User: The target is a TusA family sulfurtransferase from Gammaproteobacteria.

Target sequence: MTAPTTVDARGLLCPMPVIRVQDKARGLSSGSRLELLATDAGVHVDVPAWCRVHGHVVKACYEQDGEISMLIELGGALPGNNP

Starting nanobody, numbered sequentially rather than by an antibody scheme: QVQLVESGGGVVQPGRSLRLSCAASGSTFGIFRMGWYRQAPGKQRELVASIFIGSGRTNYADSVKGRFTISRDNSKNTMYLQMNSLKPEDTAVYYCYANDGEYDGRGYPYEDGYWGQGTQVTVSS

Co-folded model of the target and the binder:
């Protein structure tokens, strides 16, 4: 099984989880997967919006006891040029 | 499209150990969380342990904490459950599961997944 790259943003408030994801994505190619760990419910809005702008896709989301695990697959956006 | 095969079940005496394995095959690249459920006769199926393939974050049922350890080897497409200090109340069919969620942008997380056929664990003197 190919493990996604983990981005730990638990305890951070929006927009910090998305910024962490953007930073990690710069070093990864199209088709790579990220697992975002978060506790701010704002990621349910911010991360899908970021994905739509950059051609990425949220593949799965799991939430238990206030902890969110969100699986992101990187698409056709240019690495390193994210806002 | 994912097939899960459990192994390692059997009959053991109380206080002994077993190690369950779950081998995943097929389109495994979409799996991000795996785990074990068990069902004893006349009882509802209950979660035993789970693990995220990437982060390695684990969760355990209270009844097994300190005795059972879940792990995975991503290179072998395999998940393990080390069961120590087994008790008669651990007797059940143990099912491997793997989830392959699909997120359609509606904002509600959901879980869809695959199940093995189960392996019997019997703890009796």
């Amino acid at each position: 099984m190919t493990a996604p790259t983990t981005v730990d943003a638990r305890g951070l408030l929006c927009p910090m989880p998305v910024i962490r994801v953007q930073d990690k994505a710069r070093g990864l190619s199209s088709g790579s997967r990220l697992e975002l760990l978060a506790t701010d419910a704002g990621v349910h809005v911010d991360v899908p919006a970021w994905c739509r702008v950059h051609g990425h896709v949220v593949k799965a989301c799991y939430e238990q006891d206030g902890e969110i695990s969100m699986l992101i697959e990187l698409g056709g956006a240019l690495p390193g040029n994210n806002p | 499209q994912v097939q899960l095969v459990e192994s390692g079940g059997g009959v053991v005496q109380p206080g002994r150990s077993l190690r369950l394995s779950c081998a995943a095959s097929g389109s495994t690249f979409g799996i991000f969380r795996m785990g074990w459920y068990r069902q004893a006769p006349g009882k509802q199926r209950e979660l035993v342990a789970s693990i995220f393939i990437g982060s390695g974050r684990t969760n355990y049922a209270d009844s097994v904490k300190g005795r059972f350890t879940i792990s995975r080897d991503n290179s072998k497409n395999t998940m393990y459950l080390q069961m120590n200090s087994l008790k008669p109340e651990d007797t059940a069919v143990y099912y491997c599961y793997a989830n392959d969620g699909e997120y359609d942008g509606r904002g509600y997380p959901y879980e869809d997944g695959y199940w093995g056929q189960g392996t019997q664990v019997t703890v009796s003197s």

Expert: The structures are computed, so every effect on binding is a prediction rather than a measurement.

User: The binder's Asp104, in CDR3, has no steady target contact. Before I order Asp104 to Gly, does it hurt binding?

Expert: No, it's predicted to be essentially neutral. Gly104 grazes target Tyr62, and binder Tyr108 gains a hydrogen bond to the backbone of target His44. The aspartate seems dispensable, but the starting design stays the running best.

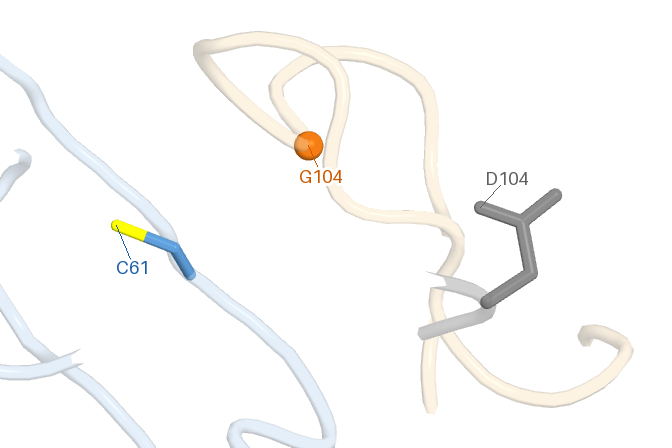
Asp104 to Gly near target Cys61, with the old side chain gray, the new residue orange and the target blue. In every panel, a dashed line is a polar contact in that particular model; the discussion ignores those that don't recur across predictions.

User: Binder Arg33 in CDR1 rests against target Tyr62, while Ser55 in CDR2 hydrogen-bonds to target Glu35 and touches Leu37. Say whether Arg33 to Tyr with Ser55 to Lys raises binding.

Expert: It doesn't; predicted binding falls sharply, and the mutant has no reliable pose. Lysine may be too long to replace serine against Glu35, though either swap could be responsible.

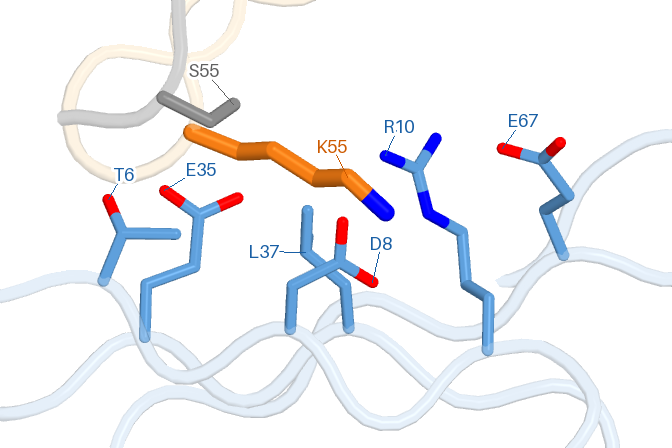
Ser55 to Lys, with target Arg10, Glu35 and Leu37.

User: Binder Phe32 lies against target Ala60 and Leu71, and binder Glu111 has no stable partner. How would Phe32 to Tyr with Glu111 to Gln change engagement?

Expert: They strengthen modelled engagement, making this mutant the running best. Tyr32 keeps both contacts, and Gln111 makes no lasting one. Binder Tyr108 now meets target Met70, while binder Arg57 loses its hydrogen bond to target Ser69. Tyrosine plausibly preserves the ring's fit on this nonpolar patch, but neither swap can be credited alone.

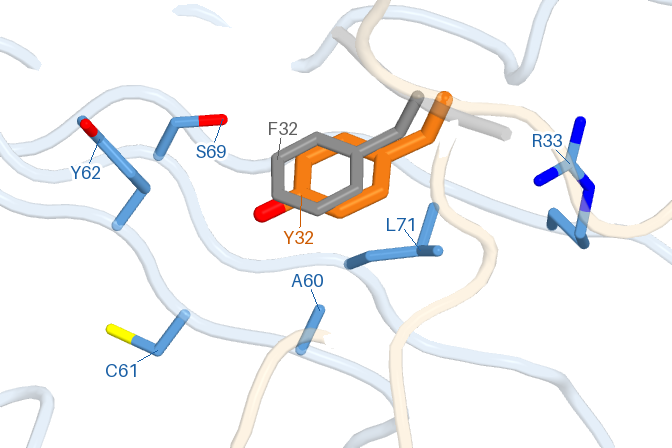
Phe32 to Tyr, with target Ala60, Tyr62, Ser69 and Leu71.

User: Binder Arg57 in CDR2 lies against target Glu67 and forms a salt bridge with it. Label Arg57 to Asp as gain, loss or neutral.

Expert: A large predicted loss. No convincing complex emerges. The likely trouble is repulsion, since the swap puts a negative charge near the target's negative Glu67.

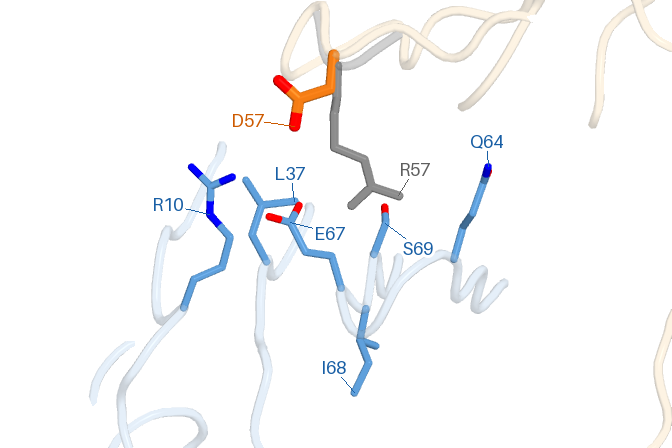
Arg57 to Asp, with target Leu37, Gln64 and Glu67.

User: Binder Tyr32 covers target Ala60 and Leu71. Binder Tyr108 hydrogen-bonds to target His44 and nestles against it, Val58, Cys61 and Met70. Is binding gained or reduced with Tyr32 to Leu and Tyr108 to His?

Expert: Greatly reduced, in the prediction, with no dependable pose. Both replacements are smaller and may cover these largely nonpolar patches poorly, though their effects can't be separated.

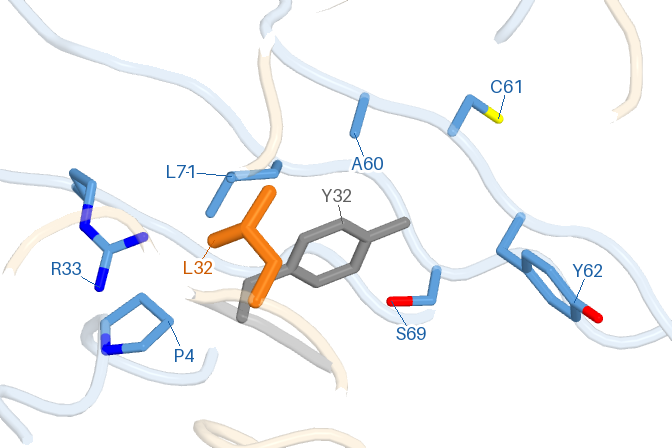
Tyr32 to Leu, with target Ala60, Tyr62 and Leu71.

User: Binder Arg33 touches and hydrogen-bonds to target Tyr62, and binder Gly54 skims target Ala3, Pro4, Thr6 and Glu35. Before I order Arg33 to Leu with Gly54 to Leu, do they hurt binding?

Expert: Yes, predicted binding suffers badly, and the binder's placement becomes uncertain. Leucine can't make arginine's side-chain hydrogen bond, and it may crowd the target where glycine fits. Either could matter.

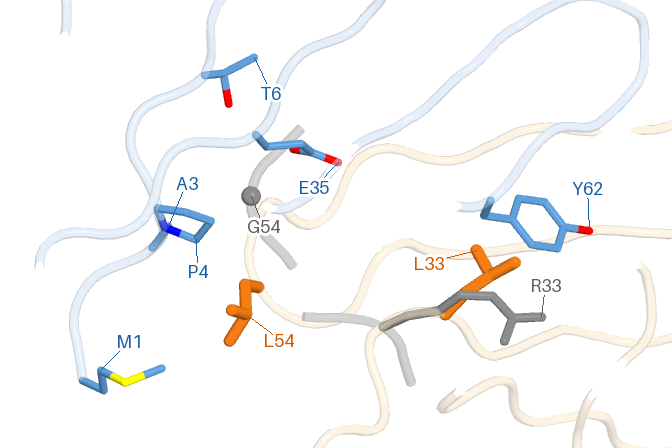
Gly54 to Leu and Arg33 to Leu, with target Ala3, Pro4, Glu35 and Tyr62.

User: In the running best, neither Asp100 nor Tyr103 holds a steady target contact. Say whether Asp100 to Gln with Tyr103 to Ser raises binding.

Expert: It doesn't; computed binding drops steeply, leaving no trustworthy pose. The contacts don't explain this. One or both residues might help shape CDR3.

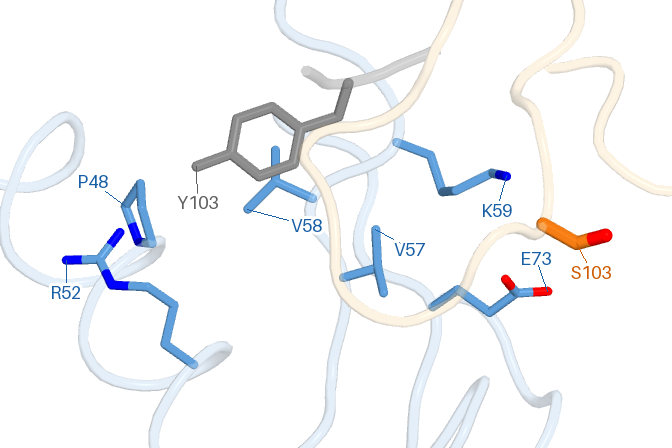
Tyr103 to Ser, with target Arg52, Val58 and Lys59.

User: Binder Ile31 touches target Met1, and its backbone hydrogen-bonds to target Arg33. Binder Ser55 bonds to target Glu35 and touches Leu37. How would Ile31 to Val with Ser55 to Glu change engagement?

Expert: They greatly weaken predicted engagement, and no clear binding arrangement remains. A longer, negative side chain facing Glu35 is a plausible cause, though trimming Ile31 may contribute.

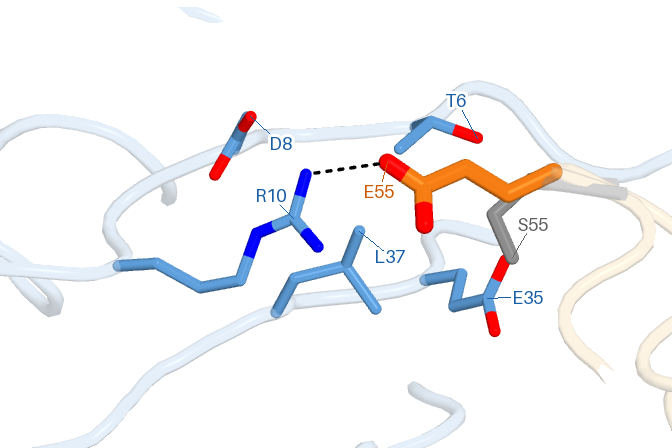
Ser55 to Glu, with target Asp8, Glu35 and Leu37.

User: Binder Phe52 sits against target Glu35, Tyr62 and Ser69, and binder Ile53 against target Met1 and Ala3. Label Phe52 to Gln with Ile53 to Tyr as gain, loss or neutral.

Expert: A heavy computed loss, without a credible pose. Glutamine gives up a broad aromatic surface, and tyrosine may be too bulky beside the target's N-terminus. This mutant can't distinguish those explanations.

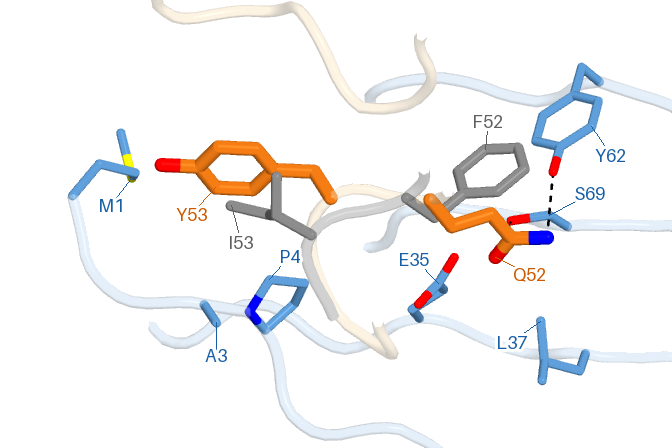
Phe52 to Gln and Ile53 to Tyr, with target Met1, Ala3, Glu35 and Tyr62.

User: Binder Gly101 brushes target Ala60, while binder Tyr108 engages target His44, Val58, Cys61 and Met70. Is binding gained or reduced with Gly101 to Arg and Tyr108 to Arg?

Expert: Predicted binding is sharply reduced, and the mutant can't be placed reliably. Arginine may need more room than position 101 offers, or its charge may suit the mostly nonpolar surface under position 108 poorly.

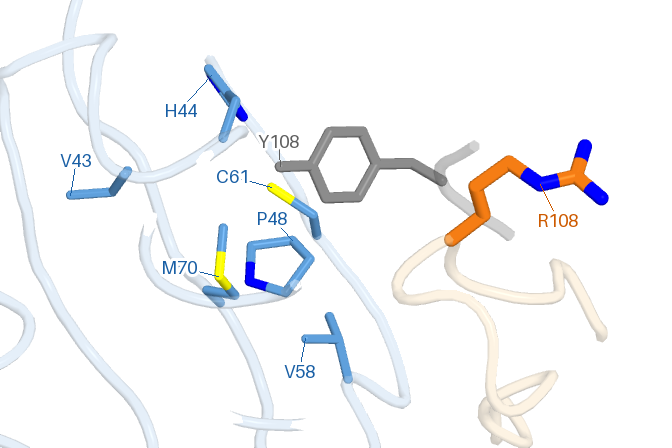
Tyr108 to Arg, with target His44, Val58, Cys61 and Met70.

User: Binder Gly30 just reaches target Arg33, and binder Tyr103 has no steady partner. Before I order Gly30 to Glu with Tyr103 to Trp, do they hurt binding?

Expert: No, the expected effect is about neutral. Glu30 hydrogen-bonds through its backbone to target Arg33, and Trp103 finds no lasting contact. Neither new side chain appears to add much to the interface, and neither swap is kept.

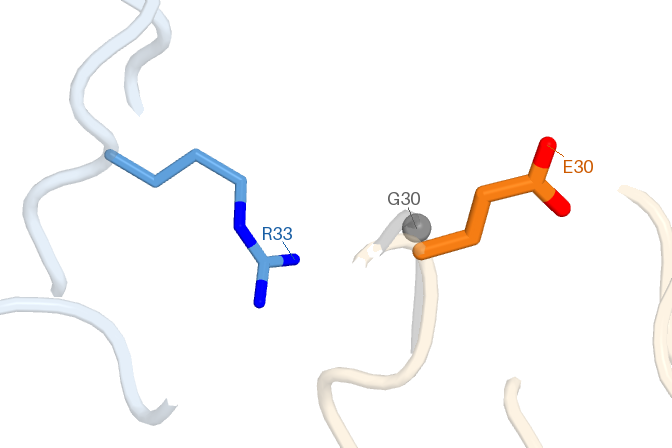
Gly30 to Glu, with target Arg33.

User: Binder Gly54 lightly touches target Ala3, Pro4, Thr6 and Glu35, and binder Tyr108 covers the target's His44 and Val58 patch. Say whether Gly54 to Thr with Tyr108 to Asp raises binding.

Expert: It doesn't; modelled binding is far lower, with no settled pose. Branched threonine may crowd a close approach, while aspartate replaces a packing ring with a short, charged group. The blame could lie with either.

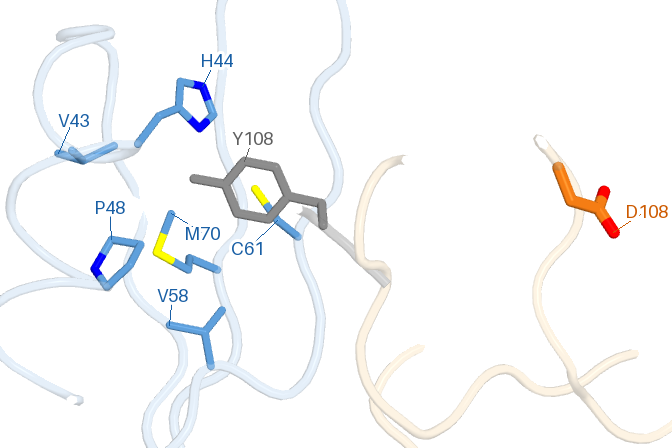
Tyr108 to Asp, with target His44, Val58, Cys61 and Met70.

User: Binder Arg57 still has its salt bridge and packing with target Glu67. How would Arg57 to Ile change engagement?

Expert: It strengthens predicted engagement, and this mutant becomes the running best. Ile57 leaves Glu67 and settles against target Leu37. Nonpolar packing apparently more than repays the lost salt bridge. That suggests aspartate fares badly here because of its own charge and poor packing, rather than the removal of arginine.

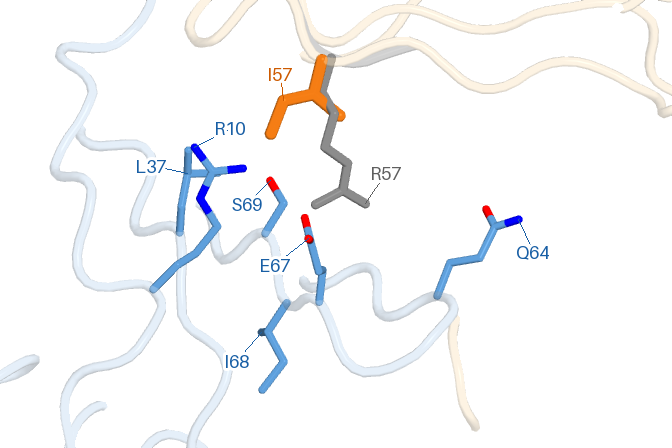
Arg57 to Ile, with target Leu37, Glu67 and Ser69.

User: Binder Tyr103 now grazes target Cys61, and binder Asp104 has no steady contact. Label Tyr103 to Asn with Asp104 to Gly as gain, loss or neutral.

Expert: A predicted gain, and both swaps join the running best. Asn103 only brushes target Lys59, Ala60 and Cys61, and Gly104 has no stable partner. Binder Tyr108 loses its packing with target Met70, as does binder Pro109 with target Val58 and Lys59. These contacts don't explain the gain, though asparagine and glycine both suit tight turns and might ease the loop's shape.

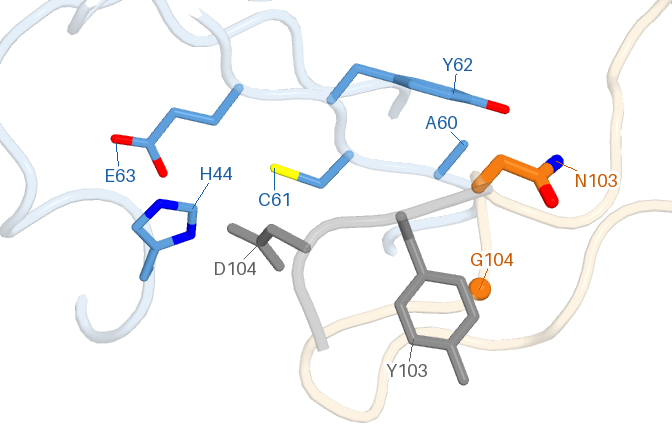
Tyr103 to Asn and Asp104 to Gly, with target His44, Ala60 and Cys61.

User: Binder Tyr32 now contacts target Glu35, Ala60, Tyr62 and Leu71, and hydrogen-bonds to the side chain and backbone of target Ser69. Binder Arg33 leans on target Tyr62. Is binding gained or reduced with Tyr32 to Phe and Arg33 to Asn?

Expert: Severely reduced, by prediction, with no reliable complex. Phenylalanine lacks the hydroxyl for those Ser69 bonds, and asparagine may fall short of Tyr62. The starting design holds a pose with Phe32, so the hydroxyl alone may not explain it.

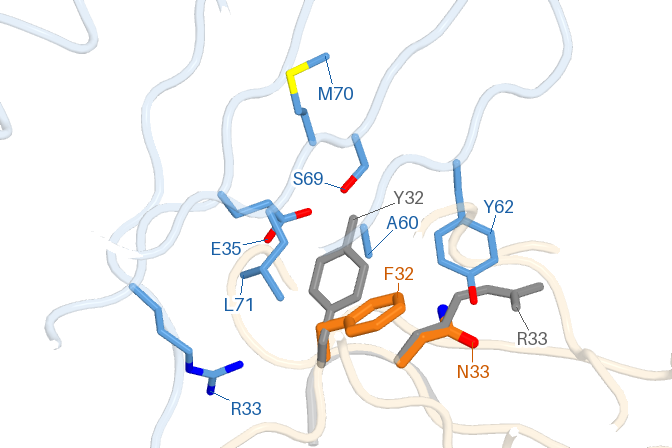
Tyr32 to Phe and Arg33 to Asn, with target Tyr62, Ser69 and Leu71.

User: Binder Arg106 and Tyr108 both hydrogen-bond to target His44. Arg106 also rests against it and forms a salt bridge with target Glu63, while Tyr108 touches target Val58 and Cys61. Before I order Arg106 to Phe with Tyr108 to Asp, do they hurt binding?

Expert: Yes, predicted binding suffers. Phe106 lies along target Val58 through Cys61, and Asp108 has no steady contact. Binder Glu102 gains a salt bridge to target Lys59 but nears the like-charged Glu73. Target Arg33 loses packing from binder Phe29 and a hydrogen bond from binder Ile31. The new contacts apparently can't replace those lost.

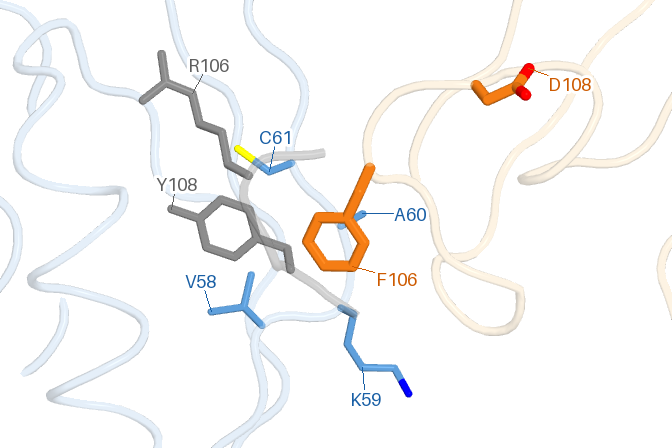
Arg106 to Phe and Tyr108 to Asp, with target Val58, Lys59, Ala60 and Cys61.

User: Binder Phe29 touches target Thr2 and Arg33, bonding to the latter through its own backbone. Binder Tyr108 meets target His44, Val58 and Cys61. Say whether Phe29 to Gln with Tyr108 to Asn raises binding.

Expert: It doesn't; it lowers computed binding. Gln29 scarcely reaches Thr2, Asn108 disengages, and the pose shifts. Binder Asp100 gains a backbone hydrogen bond to target Arg33, and binder Glu102 forms salt bridges with target Arg33 and Lys59. However, binder Ile31 loses its hydrogen bond, and binder Arg106 its packing and salt bridge. One or both rings probably help seat the binder.

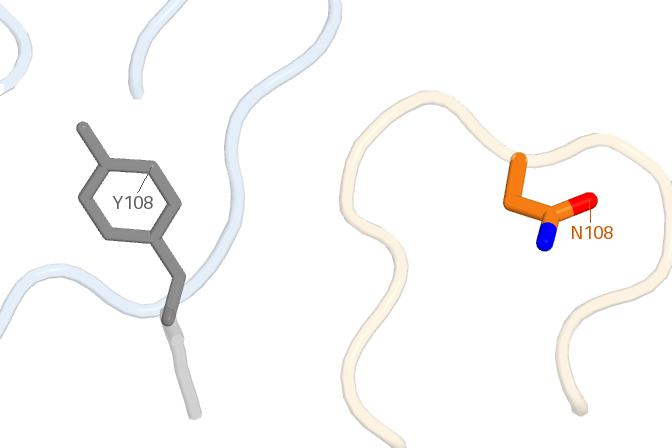
Tyr108 to Asn, with no target residue close enough to be drawn.

User: Binder Pro109 only skims target Val58 and Lys59. How would Pro109 to Gly change engagement?

Expert: It weakens modelled engagement. Gly109 skims the same residues and binder Tyr108 picks up target Pro48, but binder Phe29 loses its packing against target Thr2 and Arg33. The local contacts don't account for this; proline's rigidity may hold CDR3 in a useful shape.

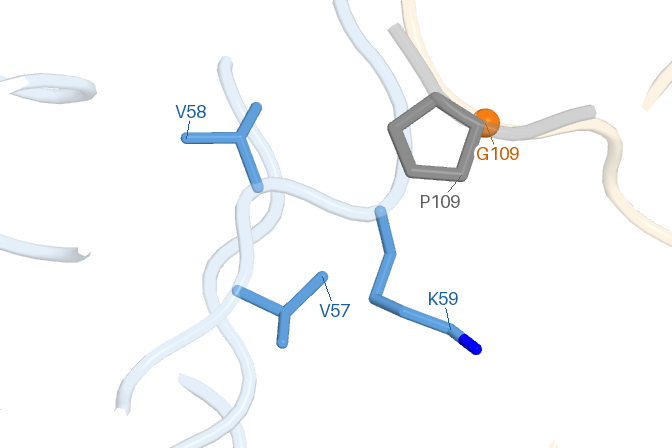
Pro109 to Gly, with target Val57, Val58 and Lys59.

User: Which design is best overall, and what does this target want?

Expert: The best carries Phe32 to Tyr, Arg57 to Ile, Tyr103 to Asn, Asp104 to Gly and Glu111 to Gln. Its predicted binding is far better than the starting design's, with a confidently modelled interface.

Its sequence is: QVQLVESGGGVVQPGRSLRLSCAASGSTFGIYRMGWYRQAPGKQRELVASIFIGSGITNYADSVKGRFTISRDNSKNTMYLQMNSLKPEDTAVYYCYANDGENGGRGYPYQDGYWGQGTQVTVSS

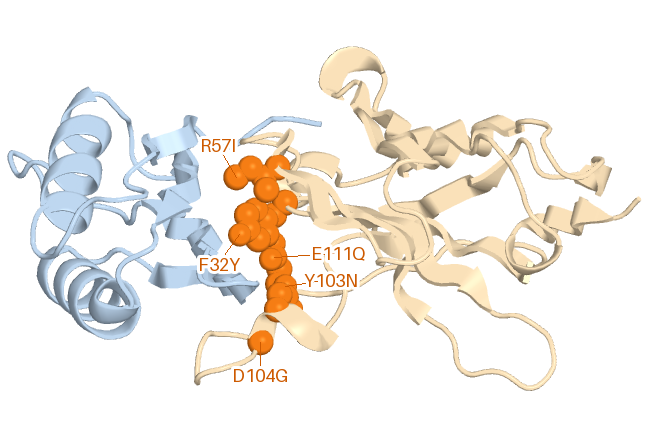
The final complex, with the target pale blue, the binder pale orange and side chains that differ from the start as orange spheres.

The predictions favor tyrosine at binder position 32, covering target Ala60 and Leu71 and bonding to Ser69, and at 108, spanning target His44, Val58 and Cys61. They favor nonpolar isoleucine at 57 against target Leu37, and proline at 109. Those last two preferences rest on single swaps, while the others are inferred from pairs.

The favored binder also keeps Arg33 and Phe52 against target Tyr62, Phe29 against target Arg33, small Gly54 and Ser55 beside target Glu35, and Arg106 paired with target Glu63. Binder Ile31, Met34, Ile53, Asn74 and Asn77 surround target Met1, and turn-friendly residues seem to suit binder positions 103 and 104. The predictions argue against negative charge at 57, long charged side chains at 55, bulk at 54, glycine at 109, and giving up the aromatic packing at 29, 32, 52 or 108.